Engineer: The target is the manganese transport regulator from Micrococcaceae.

Target sequence: MSTPHPTGSLTTSEEDYLKALYTLTEWDDSEVSTGVLADQLGLSPASVTSMIQKLAGKNLVHHVPRKSVSLSDSGRREALRMVRRHRLLETFLRDELGYGWDEVHDEAEALEHTVSDRFITALDARLGHPRRDPHGDAIPAADGTLPVSKAIRLDRFAGKEAIIDRISDEDPEFLRRAAAQGLVPGARIKLPHQLDYIEASLIWVHVGAGV

Starting binder: MISSPETREALRAILIEALRVLIDEGADDDPEALRVFFDQMRIARDGPENGERIIRDVARMAAEARRR

Structure prediction before any mutation:
Amino acid sequence: MSTPHPTGSLTTSEEDYLKALYTLTEWDDSEVSTGVLADQLGLSPASVTSMIQKLAGKNLVHHVPRKSVSLSDSGRREALRMVRRHRLLETFLRDELGYGWDEVHDEAEALEHTVSDRFITALDARLGHPRRDPHGDAIPAADGTLPVSKAIRLDRFAGKEAIIDRISDEDPEFLRRAAAQGLVPGARIKLPHQLDYIEASLIWVHVGAGV
Amino acid sequence: MISSPETREALRAILIEALRVLIDEGADDDPEALRVFFDQMRIARDGPENGERIIRDVARMAAEARRR
């Protein structure tokens, strides 16, 4: 065998798995089972188990059989590389191409595996090195660093007024309803709110300081 | 300066098609093709009536970059 190919050796599927593991644990400390991962990815449990074993063999994940899957340090670096590409693309689609925030996720998924690193670097510079995507999620820096967040889920917030930090993008229909009510990152919410428990669990906030 | 919803939708379609052409030709790794693409995006946002020309210019630059 000649000189190994040095970079870009992960398949699209491997990249999707690593990104999913990161995003499932970004705001929730729960352990990730192969079942949860299968539901997230829309794949069979057998396919997920097979891929997890492959990724473990590459030292990208730690798999406790029949219990949990977690990212290794190197797996986390690869996951954050994909998260950065995804969130920069979402920001580009919204700010430059006029996509709705309920539309950016699917288009970014279609592009993130194929765009060059040079394109992503140019995109980051063009956008002014954005730190948050359209949903308020942190955009990792090129070196993988993330800002510290003090945000709390709205359903657990006990103050009288809050400012929205981020909204989960997992429910496009909720994103459309939220936008129609002006519930977007940066907006103020007064309590008691009109959202049900499930909806409030999709929004993260910090205390709304007075002037 | 703010265009109608129909004009914004048309501009969106033009620019995403131009981006896909750039990627499909492998030109999104070429500095000159990227510069032209982003310049055309700025021009399109200022006056979207030039959409067909924008797509042609991006396609030409992508093909030129591929041949290099």
């Amino acid at each position: 065998m000649s000189t190994p190919h040095p970079t870009g050796s992960l398949t699209t599927s491997e990249e999707d798995y690593l990104k999913a593991l990161y995003t499932l644990t970004e705001w929730d400390d729960s352990e990730v089972s192969t079942g949860v991962l299968a539901d997230q990815l829309g794949l069979s449990p057998a396919s997920v188990t097979s891929m997890i074993q492959k990724l473990a063999g590459k030292n990208l994940v730690h798999h406790v059989p029949r219990k949990s899957v977690s990212l290794s340090d190197s797996g986390r670096r690869e996951a954050l590389r994909m998260v950065r590409r995804h969130r920069l693309l979402e920001t580009f689609l919204r700010d430059e191409l006029g996509y709705g925030w309920d539309e950016v996720h699917d288009e970014a998924e279609a592009l993130e595996h194929t765009v060059s690193d040079r394109f992503i670097t140019a995109l980051d510079a063009r956008l002014g090195h954005p730190r948050r995507d359209p949903h308020g999620d942190a955009i990792p820096a090129a070196d993988g660093t993330l800002p510290v967040s003090k945000a709390i889920r709205l359903d657990r917030f006990a103050g009288k007024e809050a400012i929205i930090d981020r909204i989960s993008d997992e429910d496009p229909e909720f994103l459309r309803r939220a936008a129609a009510q002006g519930l977007v990152p940066g907006a103020r919410i007064k309590l008691p709110h009109q959202l049900d428990y499930i909806e409030a669990s999709l929004i993260w906030v910090h205390v709304g300081a007075g002037v | 300066m703010i265009s109608s919803p129909e004009t914004r939708e048309a501009l969106r379609a033009i620019l995403i098609e131009a981006l896909r052409v750039l990627i499909d030709e492998g030109a999104d790794d070429d500095p000159e093709a990227l510069r032209v693409f982003f310049d055309q995006m700025r021009i399109a946002r200022d006056g979207p009536e030039n959409g067909e020309r924008i797509i042609r210019d991006v396609a030409r630059m992508a093909a030129e970059a591929r041949r290099r």

Analyst: Every structure and effect on binding here is computed by a prediction model, not measured in a laboratory.

Engineer: The first step is F38Y/R45V, in binder helix 2. Phe38 rests against target Leu123 and Arg126, and Arg45 forms a salt bridge with target Glu96. What does the pair do to binding?

Analyst: It weakens predicted binding, so the start remains the running best. The variant has no reliable placement. Burying a hydroxyl or losing the salt bridge could be responsible.

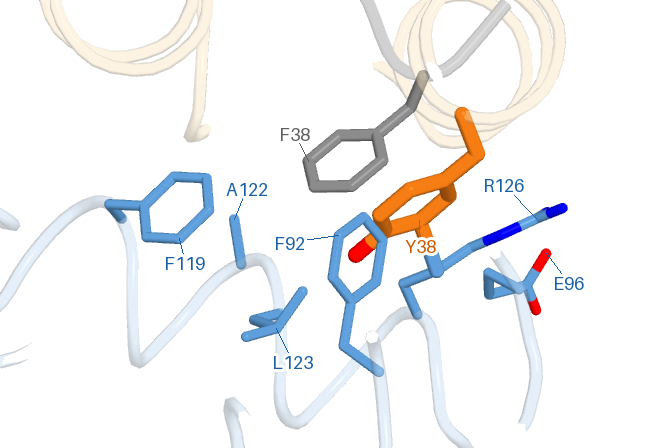
F38Y, with the old side chain gray, the new one orange, and target residues including Leu123 and Arg126 blue. In every panel, a dashed line is a polar contact in that particular model; the text follows the consensus of the predictions, so the two can differ.

Engineer: Binder Arg12, in helix 1, meets target Tyr99 and pairs with Glu103; binder Leu34, in helix 2, contacts target Arg118 and Phe119. Would R12E/L34D be expected to raise or lower binding?

Analyst: Lower it sharply, most likely. No dependable complex emerges. Charge repulsion at target Glu103 and a carboxylate beside Phe119 are both plausible causes.

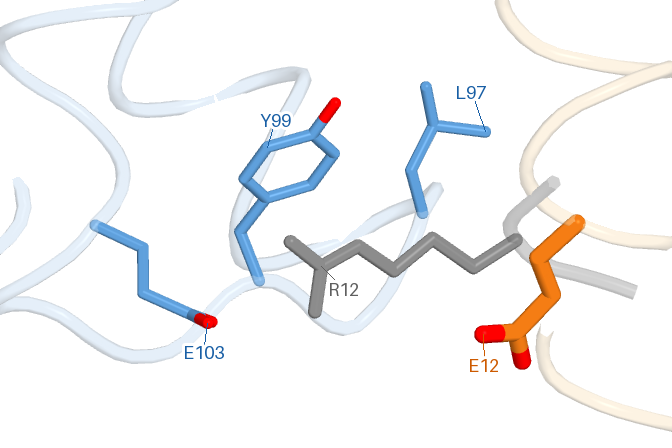
R12E overlaid on the earlier pose, near target Tyr99 and Glu103.

Engineer: Binder Leu19, in helix 1, lies against target Leu111 and Phe119. Does L19Y improve binding?

Analyst: Yes, greatly, in the prediction, and it becomes the running best. Tyr19 contacts target Val115 and Phe119 and hydrogen-bonds to Ser116's backbone and side chain, so a ring with a polar tip probably suits this spot. The binder also shifts: its Arg8 takes over target Tyr99 and Glu103, its Arg12 moves to pair with Glu107, and its Leu15 leaves Leu97.

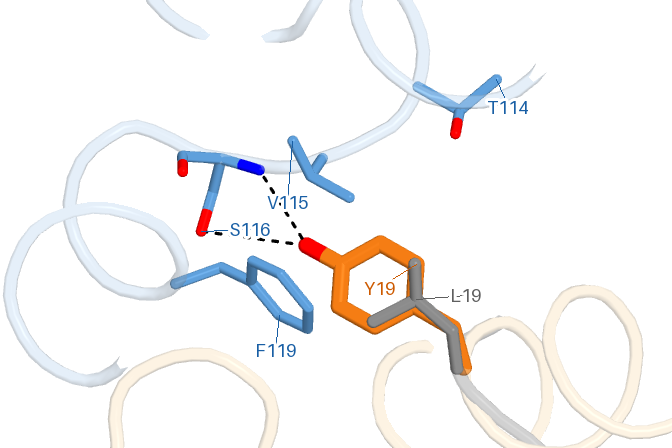
L19Y near target Val115, Ser116 and Phe119, with the old binder overlaid on the new pose.

Engineer: Binder Arg12 now bridges to target Glu107 and touches Ala110, while Met41, in binder helix 2, meets target Phe92. What does R12K/M41I do?

Analyst: It weakens modelled binding and is dropped. Lys12 touches target Glu107 without the salt bridge and loses Ala110; Ile41 reaches target Phe92 and Leu97. The missing bridge may explain it, though neither mutation is isolated.

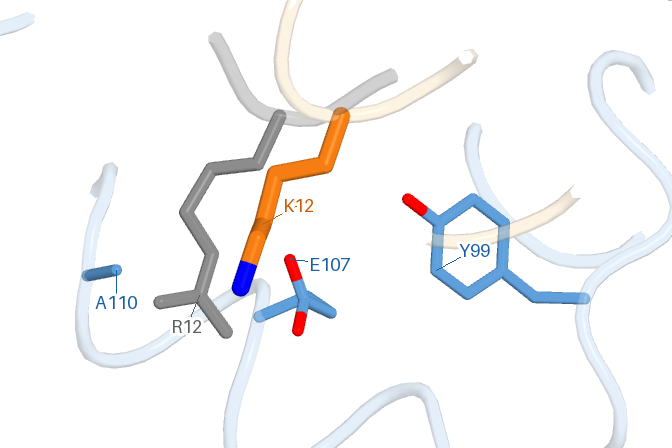
R12K beside target Glu107 and Ala110.

Engineer: Binder Ile2, in the opening loop, grazes target Gly98 and Tyr99. Relative to the running best, would I2T be expected to raise or lower binding?

Analyst: Lower it, most likely. Thr2 brushes the same target residues plus Glu103, and such faint contacts don't explain the loss.

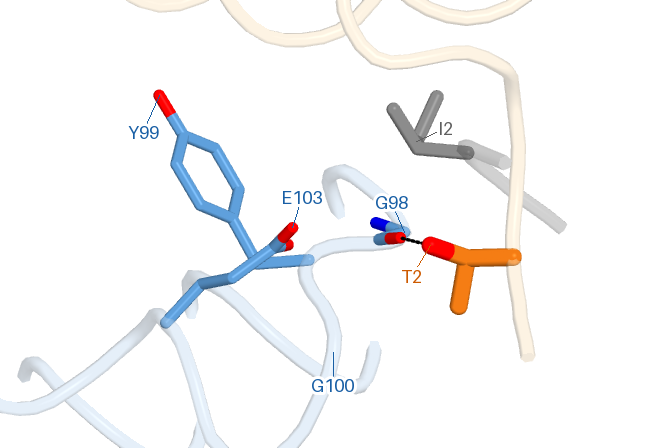
I2T near target Gly98, Tyr99 and Glu103, with the old binder overlaid on the new pose.

Engineer: Binder Phe38 sits among target Phe92, Phe119, Ala122, Leu123 and Arg126. Does F38L improve binding?

Analyst: No, predicted binding is far worse. Leu38 keeps all those neighbors except Ala122. Leucine is still hydrophobic, so the pocket seems to need the ring's size and flat shape.

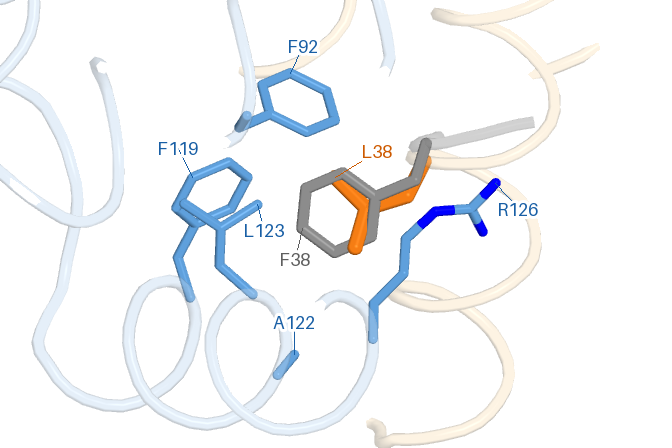
F38L among target Phe92, Phe119, Ala122, Leu123 and Arg126.

Engineer: Binder Met1 skims the target's Gly98 to Gly100 loop. Binder Arg45 hydrogen-bonds to target Glu96's backbone and leans on Leu97. What does M1V/R45I do?

Analyst: It greatly weakens computed binding, leaving the placement uncertain. An isoleucine side chain cannot donate that hydrogen bond, a likely cost, although M1V may contribute.

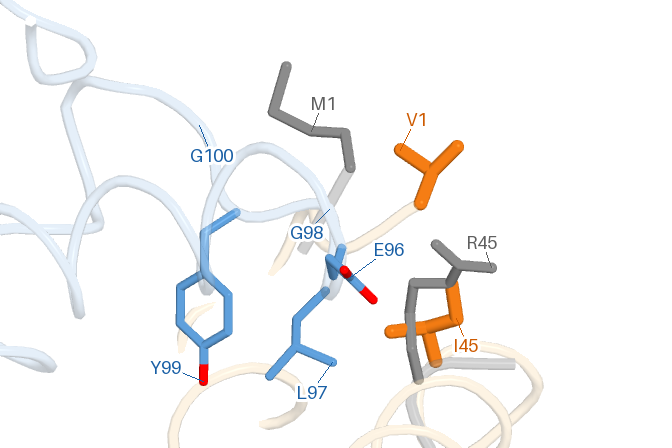
M1V/R45I with target Glu96 through Gly100.

Engineer: Binder Arg42, in helix 2, lies along target Glu96 and forms a salt bridge with it, but is near the target's positive Arg126. Would R42N raise or lower binding?

Analyst: It is expected to lower it steeply, and no clear docking remains. Short, neutral asparagine cannot keep the bridge, which apparently outweighs any relief from repulsion.

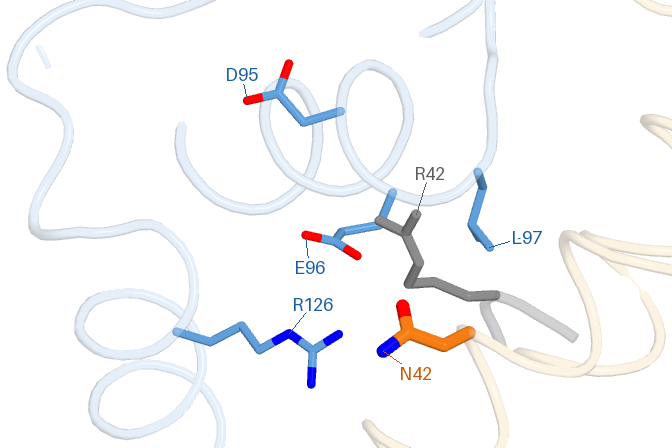
R42N near target Glu96 and Arg126.

Engineer: Binder Leu11, in helix 1, presses against target Tyr99. Does L11V improve binding?

Analyst: No, it makes predicted binding worse. Val11 only grazes target Leu97 and Tyr99, probably being too short to cover the ring.

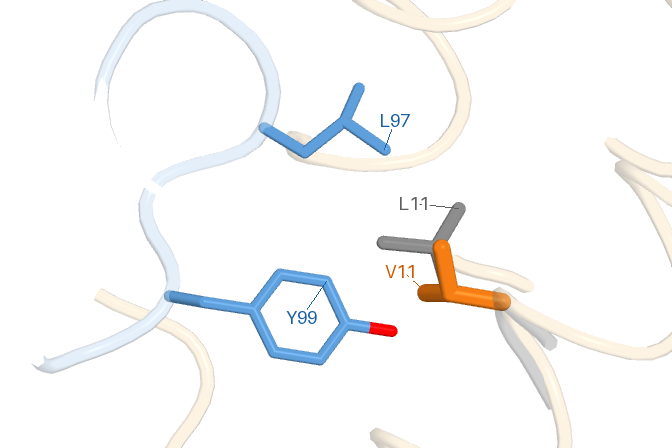
L11V beside target Leu97 and Tyr99.

Engineer: Binder Arg35, in helix 2, brushes target Arg126, and binder Arg42 still pairs with target Glu96. What does R35F/R42F do?

Analyst: It weakens modelled binding severely, with no trustworthy arrangement. That fits R42N, since both remove the bridge to target Glu96, but R35F's share is unknown.

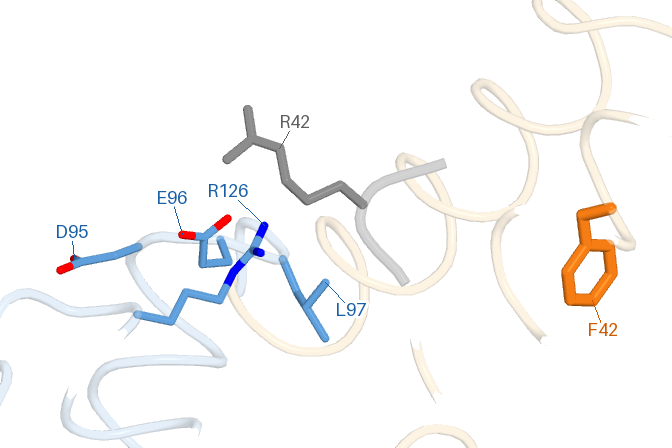
R42F overlaid on the earlier pose, near target Glu96 and Arg126.

Engineer: The running best still carries only L19Y. Its Leu15, in helix 1, contacts target Leu111; its Arg66, in helix 3, has no lasting target contact. Would L15F/R66A be expected to raise or lower binding?

Analyst: Raise it, most likely, and both mutations carry forward. Phe15 spans target Phe92, Leu111, Val115 and Phe119, while binder Ile2 settles against target Gly98 and binder Met41 against Leu97. The ring plausibly fills this hydrophobic patch better, though its effect can't be separated from R66A.

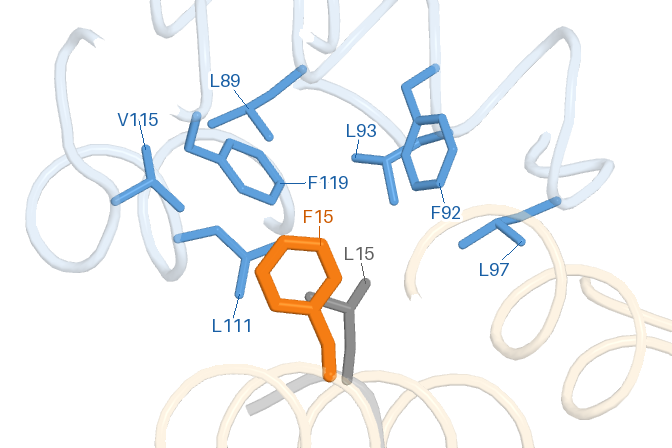
L15F among target Phe92, Leu111, Val115 and Phe119.

Engineer: Binder Gly47, in the loop after helix 2, makes no consistent target contact. Does G47D improve binding?

Analyst: Yes, by prediction, and it joins the running best. Asp47 doesn't engage the target either, so the contacts offer no explanation.

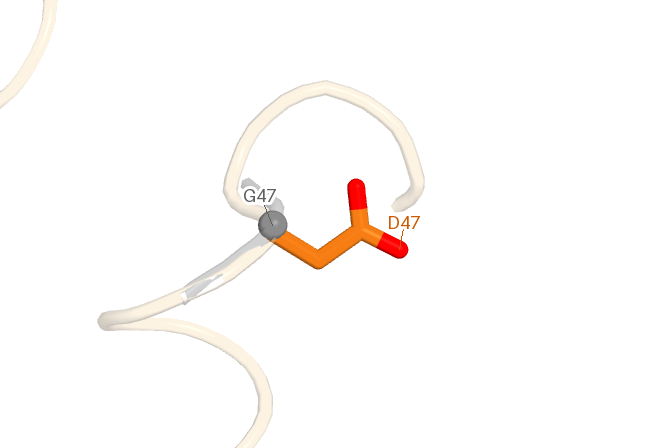
G47D, with no target residue close enough to draw.

Engineer: Binder Asp29, in the loop before helix 2, rests against target Arg118. What does D29F do?

Analyst: It weakens predicted binding drastically, and the binder finds no definite position. An acid presumably suits that positive neighbor, or the loop itself, better than a bulky ring.

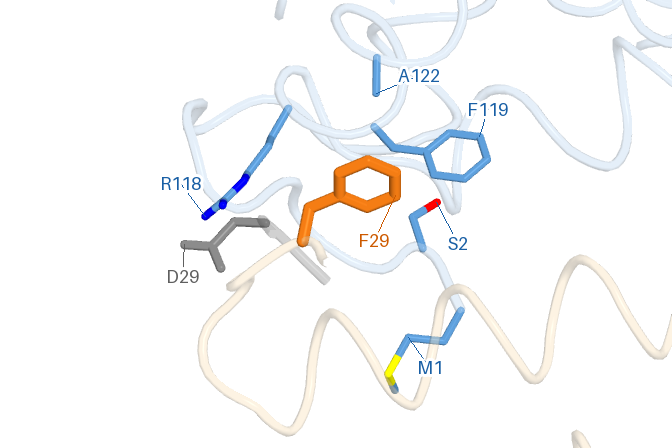
D29F near target Arg118, Phe119 and Ala122.

Engineer: In the same binder loop, Asp28 just reaches target Arg118. Binder Gln40, in helix 2, has no regular target partner. Would D28L/Q40R be expected to raise or lower binding?

Analyst: Lower it, most likely. Leu28 meets target Phe119, and Arg40 stays unengaged. Binder Arg8 gains a backbone hydrogen bond with target Tyr99, and binder Phe15 regains contact with target Phe92. These additions don't account for the decline.

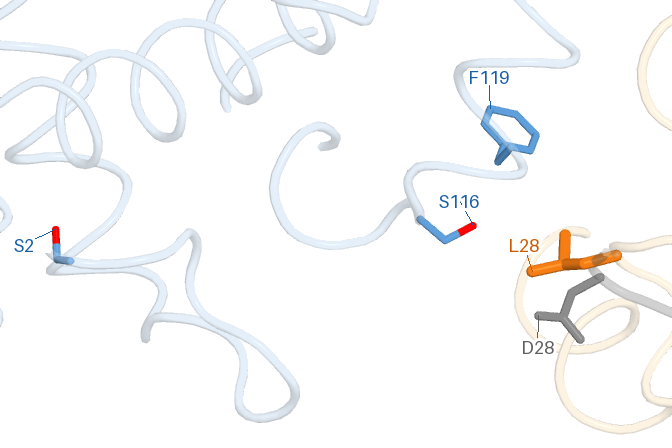
D28L near target Ser116 and Phe119.

Engineer: Binder Ile2 now lightly touches target Glu103, as binder Asp28 does Arg118. Does I2V/D28P improve binding?

Analyst: No, computed binding is much worse, with no reliable complex. Proline may distort the binder loop, but I2V could also matter.

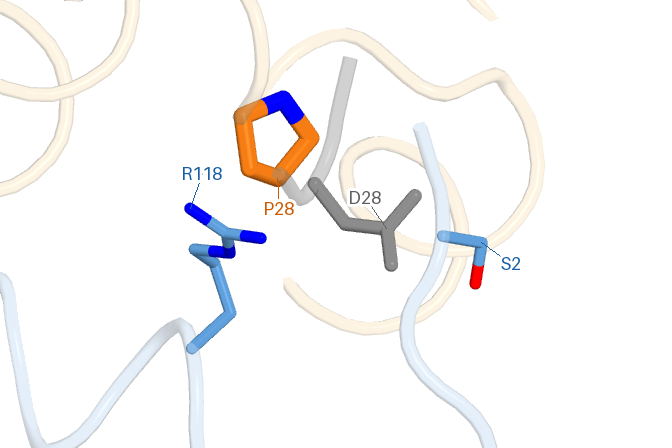
D28P overlaid on the earlier pose, near target Ser2 and Arg118.

Engineer: Binder Met41 lies against target Leu97, and binder Asp28 still skims target Arg118. What does D28S/M41V do?

Analyst: It weakens predicted binding. Ser28 loses touch with the target, while Val41 contacts target Phe92 and Leu97. Binder Ile2 and target Gly98 gain a hydrogen bond between backbones, and binder Phe15 meets target Phe92. The contacts leave the cause unclear; every replacement of binder Asp28 or Met41 fares worse, but always alongside another mutation.

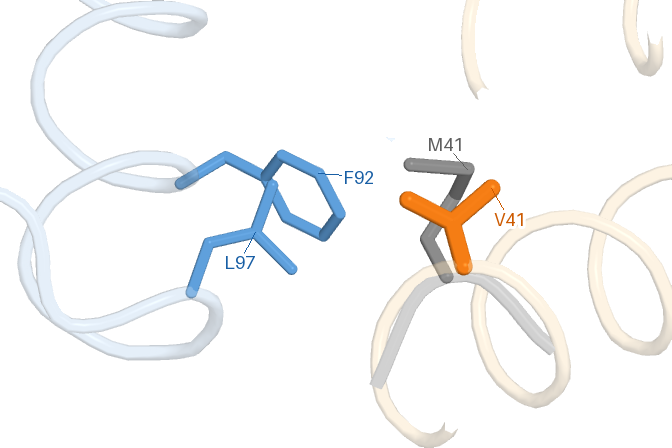
M41V beside target Phe92 and Leu97.

Engineer: Binder Leu34 nestles against target Phe119 and Ala122, while binder Ile2 grazes target Glu103. Would I2N/L34D be expected to raise or lower binding?

Analyst: Lower it greatly, most likely, and the placement is unresolved. Both variants containing L34D behave this way, suggesting that this hydrophobic patch resists an acid, though neither isolates it.

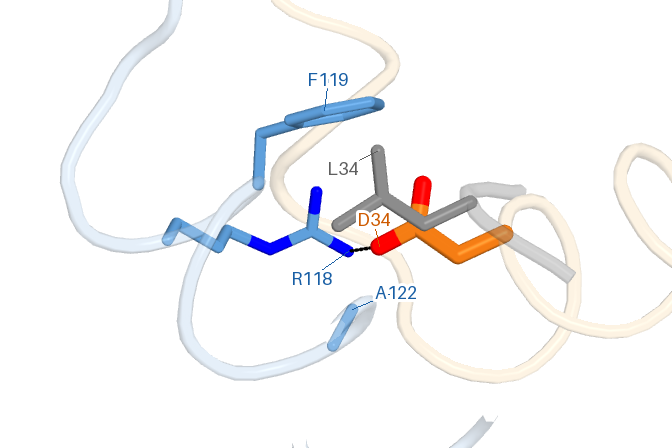
L34D beside target Arg118, Phe119 and Ala122.

Engineer: Binder Arg45 still holds target Glu96's backbone and contacts Leu97. Does R45M improve binding?

Analyst: No, modelled binding is far worse, without a dependable pose. Methionine is long but cannot donate the hydrogen bond, so arginine's polar tip appears important. That also fits the valine and isoleucine variants.

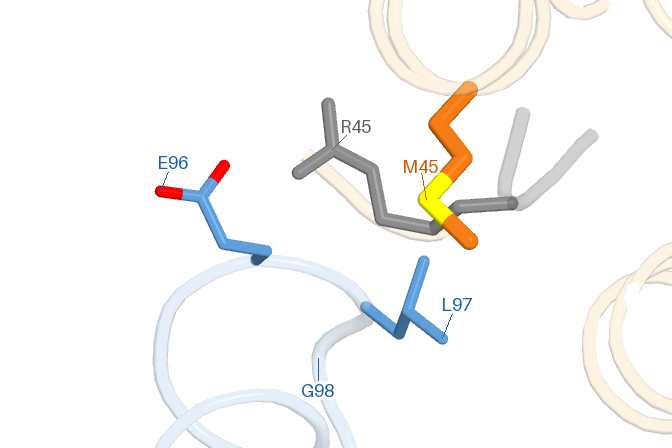
R45M beside target Glu96, Leu97 and Gly98.

Engineer: Which design is best overall?

Analyst: The one carrying L15F/L19Y/G47D/R66A, which has a confidently modelled interface and is predicted to bind far better than the start.

Its sequence: MISSPETREALRAIFIEAYRVLIDEGADDDPEALRVFFDQMRIARDDPENGERIIRDVARMAAEAARR

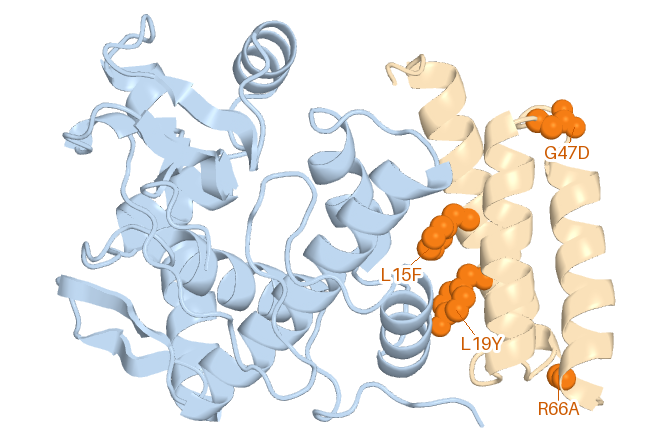
The whole final complex, with the target pale blue, the binder pale orange, and side chains that differ from the start as orange spheres.

Engineer: What does this target want from a binder?

Analyst: The predictions favor aromatic rings around target Phe119. Binder Tyr19 covers it while hydrogen-bonding to target Ser116, and binder Phe38 fills the pocket by target Phe92 and Leu123. Binder Phe15, favored together with R66A, also meets target Leu89, Leu111 and Val115 in the final model. Binder Leu11, Leu34, Phe37 and Met41 complete the hydrophobic face.

Around that face, they favor binder arginines opposite target acids: Arg8 with Glu103, Arg12 with Glu107, Arg42 with Glu96, and Arg45 with Glu96's backbone. Binder Asp29 and Asp39 face target Arg118 and Arg126, respectively, and binder Asp47 helps without an evident contact.

They argue against shrinking binder Leu11 or Phe38, making Arg42 or Arg45 neutral, or putting a ring at position 29. Less certainly, since the evidence comes from paired mutations, they disfavor an acid at binder position 34 and replacing Arg12 or Asp28.